Mutating a minibinder against N-(5'-phosphoribosyl)anthranilate isomerase

The target was N-(5'-phosphoribosyl)anthranilate isomerase from Dechloromonas aromatica.

Target sequence: MKTRIKICGLTREEDVDAAVAAGADAIGFVFYPPSPRYVSPQRAAELVKRIPPFVDVVGLFVNEAPEVVRIACEALPINVLQFHGDEDAAYCSQFARPYLRAARVRPGLDLVEFAGSFPDARGLLLDAFVEGYGGGGHVFDWTLIPPNLPSYLVLSGGLTADNVGDAVRRVRPVAVDISSGVEASKGIKDHSKIAAFVAAVRKADESI

Starting minibinder: SISEEEVEEIKEEILRRLKRIAERNGAEKLYRAIKKFISRARSGNEDELKFLIRVFIKVARKVGGEDFDEFIEFLKRLL

The two are predicted to dock like this:
Amino acid sequence: MKTRIKICGLTREEDVDAAVAAGADAIGFVFYPPSPRYVSPQRAAELVKRIPPFVDVVGLFVNEAPEVVRIACEALPINVLQFHGDEDAAYCSQFARPYLRAARVRPGLDLVEFAGSFPDARGLLLDAFVEGYGGGGHVFDWTLIPPNLPSYLVLSGGLTADNVGDAVRRVRPVAVDISSGVEASKGIKDHSKIAAFVAAVRKADESI
Amino acid sequence: SISEEEVEEIKEEILRRLKRIAERNGAEKLYRAIKKFISRARSGNEDELKFLIRVFIKVARKVGGEDFDEFIEFLKRLL
Repeated sequence: MKTRIKICGLTREEDVDAAVAAGADAIGFVFYPPSPRYVSPQRAAELVKRIPPFVDVVGLFVNEAPEVVRIACEALPINVLQFHGDEDAAYCSQFARPYLRAARVRPGLDLVEFAGSFPDARGLLLDAFVEGYGGGGHVFDWTLIPPNLPSYLVLSGGLTADNVGDAVRRVRPVAVDISSGVEASKGIKDHSKIAAFVAAVRKADESI
Repeated sequence: SISEEEVEEIKEEILRRLKRIAERNGAEKLYRAIKKFISRARSGNEDELKFLIRVFIKVARKVGGEDFDEFIEFLKRLL
């Protein structure tokens, strides 16, 4: 079984090229201005030119006005929307596009109920809870993930080349998502870390 | 090429025209969204302005109607 790989928070052409060359299945752009990984839609349009067919373009939004999301979808060939805020199912479903719904996992969050609240989501993306809206680079307790989640599972939050093998073997997600764990600094990717991360995922897949 | 001040003046003219059209057509949410898009654009950047104009042509075309057809023709002249 091949675990899919999403690399998120791309801001530079060379970083997109490196992610694609390493074998990423999806490239994410952050359209949330407070993020250090934010890119304007115009900047993302330049970066998207580096993405070949069959690599998904993912647009990440946090509590954005629906009309702004619609305009971004006209501006860019976004394949999948990612909603990382407090968006409800009605909000997420209005754009006629596949979407990932992010859950910020903490003790006490009922993930089965959360997943059931988004029956039309393409997948559930699990991230660590931090104050605010952004990846803090923290690993959450994976024992909080129930064995009976009814959704395709994208595991995110604090992943690195050093821990992703355990994540693949123990959690068995359909995909892993990484941002800060392959960076030299916020919004700037380290190409050696990208290569090492992908290799660790592939090695774990082979061990199963 | 055009100056940074001219870029910003063009942004303002786009918004003035759209505001009037939006009021006549009950499209105030569209106006606010386009205003937000423009505010996030790099100041004085001609290439980014032209990108936004092409996007706004697509958006206006989907809305349709005589007012938006006229707005599209105005936008096309800026390219």

All structures and outcomes here were computed rather than measured, and real binding may differ.

Round 1. Leucine in place of Phe51 and phenylalanine in place of Lys58, both in the binder's third helix, were predicted to impair binding severely. Phe51 had rested against the target's Pro41, Gln42, Ala45 and Ala75, while Lys58 had hydrogen-bonded to the backbone of target Glu74. The variant could not be placed reliably. A smaller hydrophobic side chain or a missing hydrogen-bond donor could each have been responsible, and the starting design remained the parent sequence.

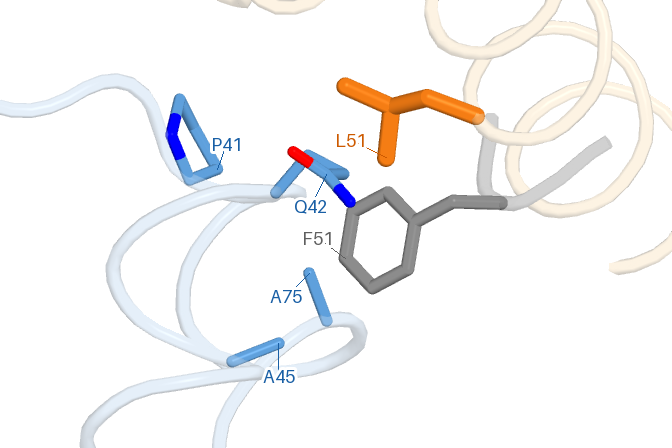
Leucine in place of Phe51, laid onto the earlier pose by target Pro41, Gln42, Ala45 and Ala75, with the old side chain gray, the new one orange and target residues blue. These views use one predicted model apiece and draw its polar contacts as dashes; the description keeps to bonds found in a majority of the models.

Round 2. With leucine in place of Glu48, in the binder's third helix, the design came out far behind in the prediction. The glutamate had lain against target Gln42, whereas the leucine met target Pro33 and Tyr38 in a different binding pose. Removing the acidic group may have unsettled the original arrangement.

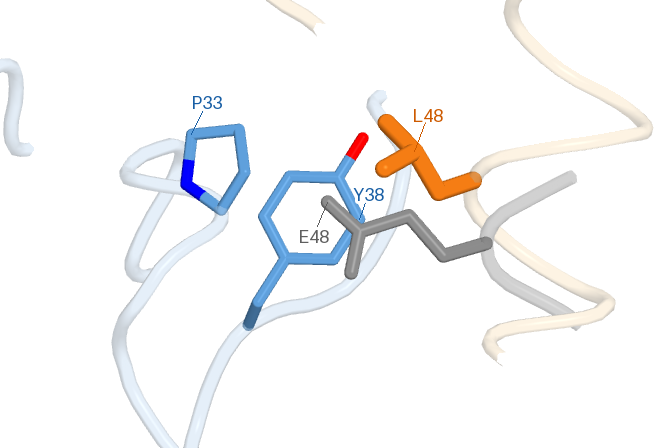
Leucine in place of Glu48 near target Pro33 and Tyr38, with the old binder laid onto the new pose.

Round 3. Glutamine in place of Arg40, in the binder's second helix, outperformed the parent sequence in silico. Arginine had touched target Pro33 and formed a salt bridge with target Glu64. Glutamine instead hydrogen-bonded to Tyr38 in a target loop, which suggested that a shorter, neutral polar group suited this spot. The mutation was carried forward, although binder Arg42 lost its hydrogen bond to target Gln42.

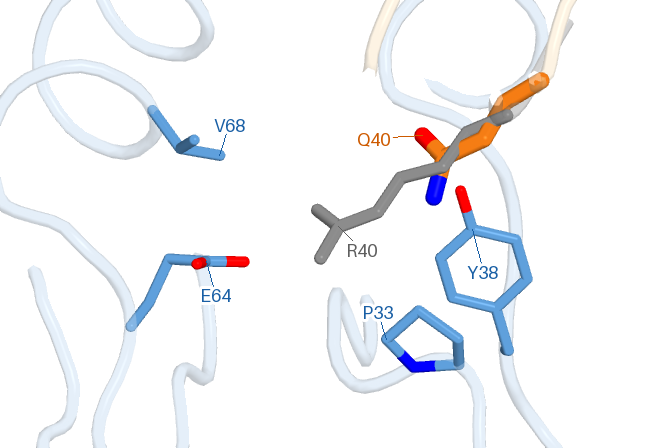
Glutamine in place of Arg40, with target Pro33, Tyr38, Glu64 and Val68.

Round 4. Predicted affinity was lower with valine in place of Ile34 and leucine in place of Phe37, both in the binder's second helix. Position 34 only grazed target Ile71 either way. Phe37 had spanned the target's Pro41, Val68, Ile71 and Ala72, but leucine reached only Pro41 and Ile71. Poorer coverage of this hydrophobic patch was a plausible cause, though the mutations were not tested separately.

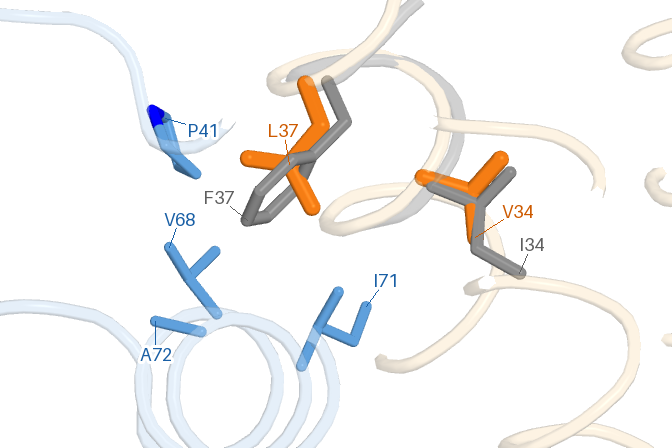
Leucine in place of Phe37 and valine in place of Ile34, with target Pro41, Val68, Ile71 and Ala72.

Round 5. Phenylalanine in place of Leu30, in the binder's second helix, was expected to hurt. Leucine had skimmed target Glu67 and Ile71, and the ring skimmed only Glu67. Binder Lys62 also stopped resting against target Glu74. The added bulk bought no new contact and may have nudged the binder's helices.

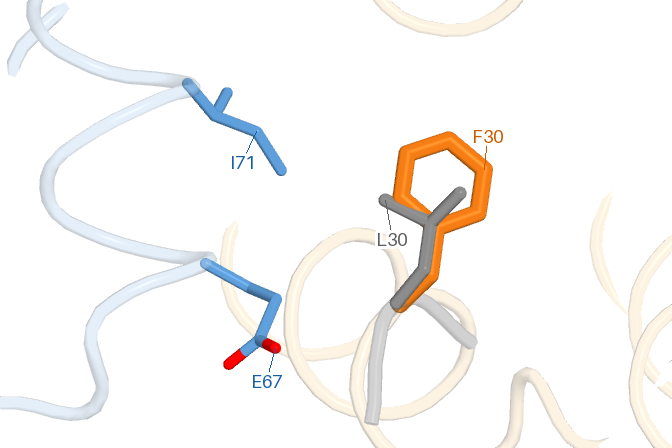
Phenylalanine in place of Leu30, with target Glu67 and Ile71.

Round 6. Leucine in place of Arg42, in the loop between the binder's second and third helices, underperformed in silico. Arginine had made only glancing contact with target Glu46, and leucine found no lasting partner. Binder Phe37 also lost touch with target Ala72. A positive charge near Glu46 may have been useful even without a salt bridge.

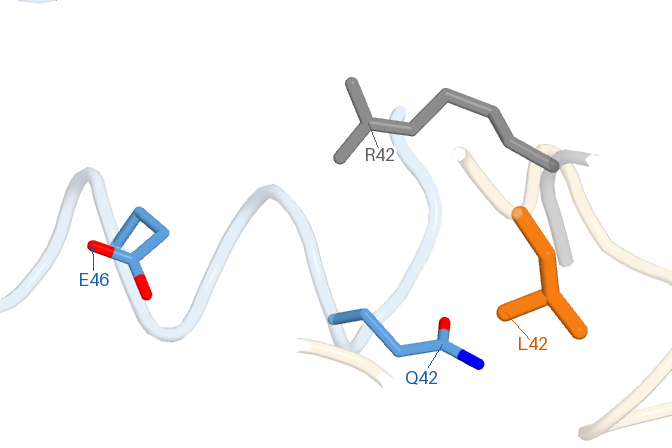
Leucine in place of Arg42, with target Gln42 and Glu46.

Round 7. Leucine in place of the binder's Gln40 gave a much lower predicted affinity. Leucine still hydrogen-bonded to target Tyr38, but through its backbone, as its side chain has no polar group. Binder Phe37 lost contact with target Val68, while binder Lys36 gained it. The glutamine amide seemed to supply something that a hydrocarbon of similar size could not.

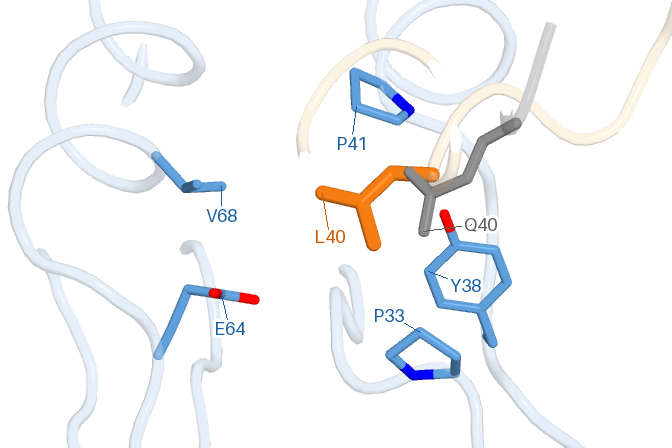
Leucine in place of Gln40, with target Pro33, Tyr38, Pro41, Glu64 and Val68.

Round 8. Arginine in place of the binder's Glu48 fell far behind in the prediction. Glutamate had sat against target Gln42, but the variant had no dependable pose from which to read contacts. Together with the leucine result, this suggested a preference for an acidic side chain here. The parent sequence still carried only the Gln40 mutation.

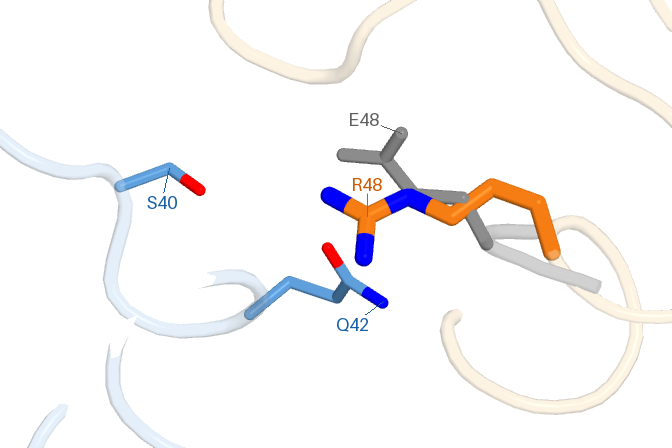
Arginine in place of Glu48, laid onto the earlier pose by target Ser40 and Gln42.

Round 9. Aspartate in place of Glu48 and arginine in place of Lys58, both in the binder's third helix, were predicted to improve binding. Aspartate kept the contact with target Gln42, although it lay near the like charge of target Glu46. Lys58 had by then only brushed target Glu74, whereas arginine hydrogen-bonded to that residue's backbone. Binder Arg42 also gained a salt bridge with Glu46. Both mutations preserved charge while altering reach, and both entered the parent sequence without either earning separate credit.

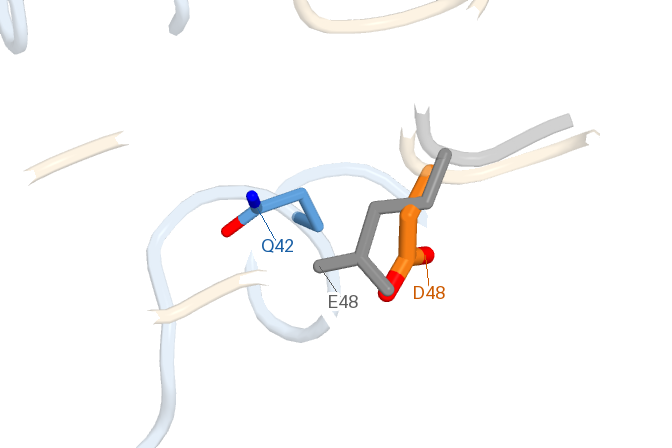
Aspartate in place of Glu48, with target Gln42.

Round 10. Glutamate in place of Lys29, in the binder's second helix, left predicted affinity about the same. Lysine had leaned on target Glu67, and glutamate scarcely reached it. Since even a charge reversal was tolerated, this contact probably contributed little. Lys29 was retained.

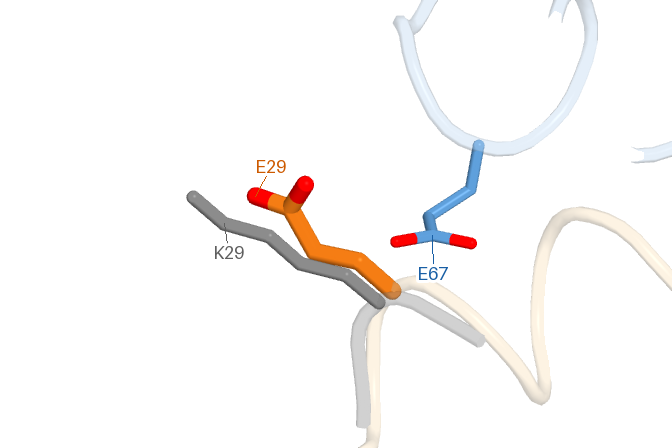
Glutamate in place of Lys29, with target Glu67.

Round 11. Aspartate in place of Ala41, in the binder's loop, and isoleucine in place of Leu52, in its third helix, came out behind in the prediction. Position 41 moved into firmer contact with target Gln42 while position 52 drew away from it. Binder Phe37 lost its backbone hydrogen bond to Gln42 and shifted from target Val68 and Ala72 toward Ala75. A poorer fit around Gln42 may have been the cost, but it could not be assigned to either mutation.

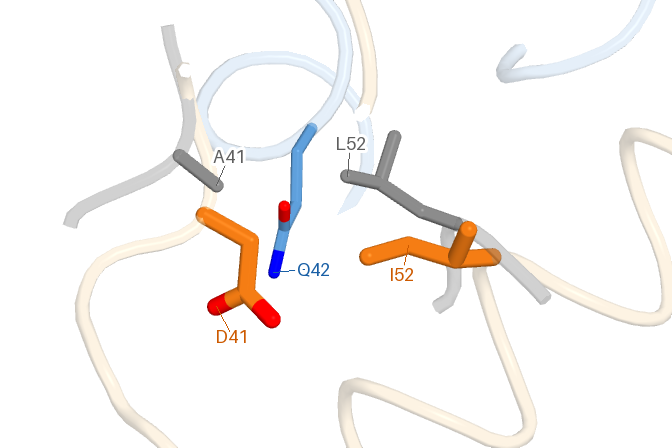
Isoleucine in place of Leu52 and aspartate in place of Ala41, with target Gln42.

Round 12. Leucine in place of the binder's Gln40, this time alongside Asp48 and Arg58, underperformed by a wide margin in silico. It touched target Pro33 and again bonded to target Tyr38 through its backbone. Binder Phe37 lost its hold on target Gln42 and Val68, and binder Arg42 lost its salt bridge. Seeing this result in both backgrounds strengthened the case for glutamine.

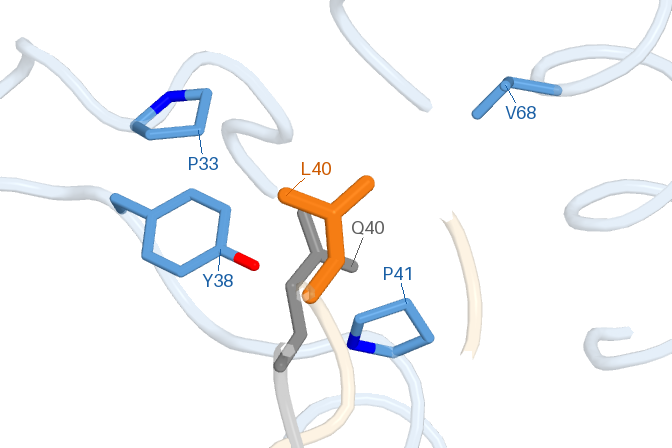
Leucine in place of Gln40, with target Pro33, Tyr38, Pro41 and Val68.

Round 13. Threonine in place of Leu30 and histidine in place of Phe37, both in the binder's second helix, were expected to hurt badly. The binder adopted another pose, with position 30 grazing target Ala65 instead of Glu67 and Ile71. Histidine left the target's Pro41, Ile71 and Ala72 and hydrogen-bonded to its Tyr38 and Glu64. A polar ring may have been a poor anchor for the hydrophobic patch, though threonine could also have contributed.

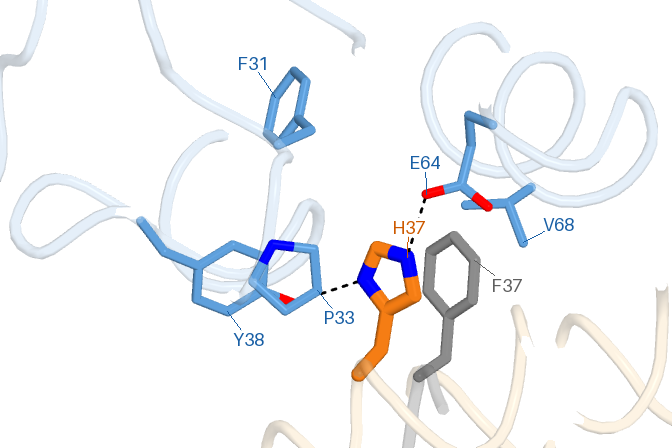
Histidine in place of Phe37 near target Phe31, Pro33, Tyr38, Glu64 and Val68, with the old binder laid onto the new pose.

Round 14. Tyrosine in place of the binder's Phe37 was predicted to impair binding. The ring still met the target's Pro41, Val68 and Ile71, and the residue gained a hydrogen bond to the Val68 backbone. However, the contact with target Ala72 and the backbone bond to target Gln42 disappeared, as did the salt bridge from binder Arg42. Accommodating the hydroxyl apparently cost more than the new bond returned.

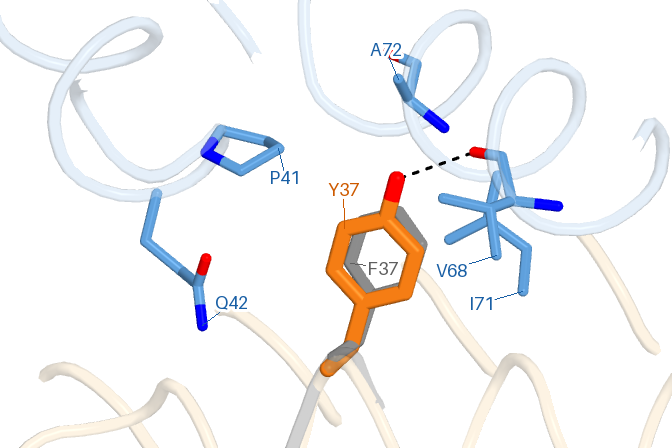
Tyrosine in place of Phe37, with target Pro41, Gln42, Val68, Ile71 and Ala72.

Round 15. With asparagine in place of Leu52, in the binder's third helix, the design came out ahead in the prediction. Leucine had simply rested against target Gln42, while asparagine kept that contact and added a hydrogen bond. Binder Ala41 also settled against Gln42, and binder Phe37 traded target Val68 and Ala72 for Ala75. Pairing amide with amide offered a likely explanation, as neither leucine nor isoleucine has a side chain able to hydrogen-bond. The mutation was kept.

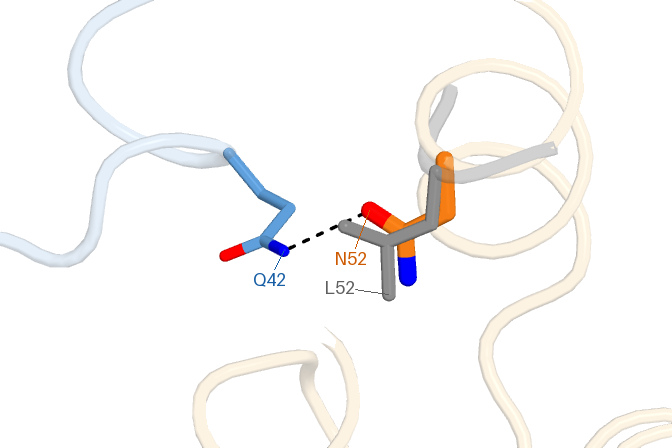
Asparagine in place of Leu52, with target Gln42.

The best design carried Gln40, Asp48, Asn52 and Arg58. It far outperformed the starting design in silico, and its interface was predicted with confidence.

Final minibinder: SISEEEVEEIKEEILRRLKRIAERNGAEKLYRAIKKFISQARSGNEDDLKFNIRVFIRVARKVGGEDFDEFIEFLKRLL

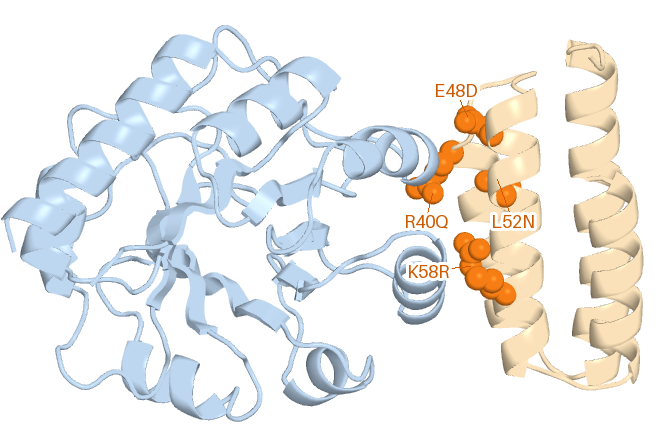
The whole final complex, with the target pale blue, the binder pale orange and the side chains that differ from the start as orange spheres.

The predictions favored a hydrophobic center with well-matched polar groups around it. The binder's Phe37, Phe51 and Val55 together covered the target's Pro41, Ala45, Ile71 and Ala75. Phenylalanine was preferred to tyrosine at 37, and designs with leucine or histidine there, or leucine at 51, also fell behind, though each carried a second mutation.

Around that center, the predictions favored amides at binder positions 40 and 52, facing target Tyr38 and Gln42, and an acid at 48. Basic side chains at binder positions 36, 42, 58 and 62 met the target's Glu64, Glu46 and Glu74, although the roles of 36 and 62 went untested. Position 29 tolerated a charge reversal. The changes to avoid, as modelled, were leucine at 40, 42 or 48, arginine at 48 and phenylalanine at 30.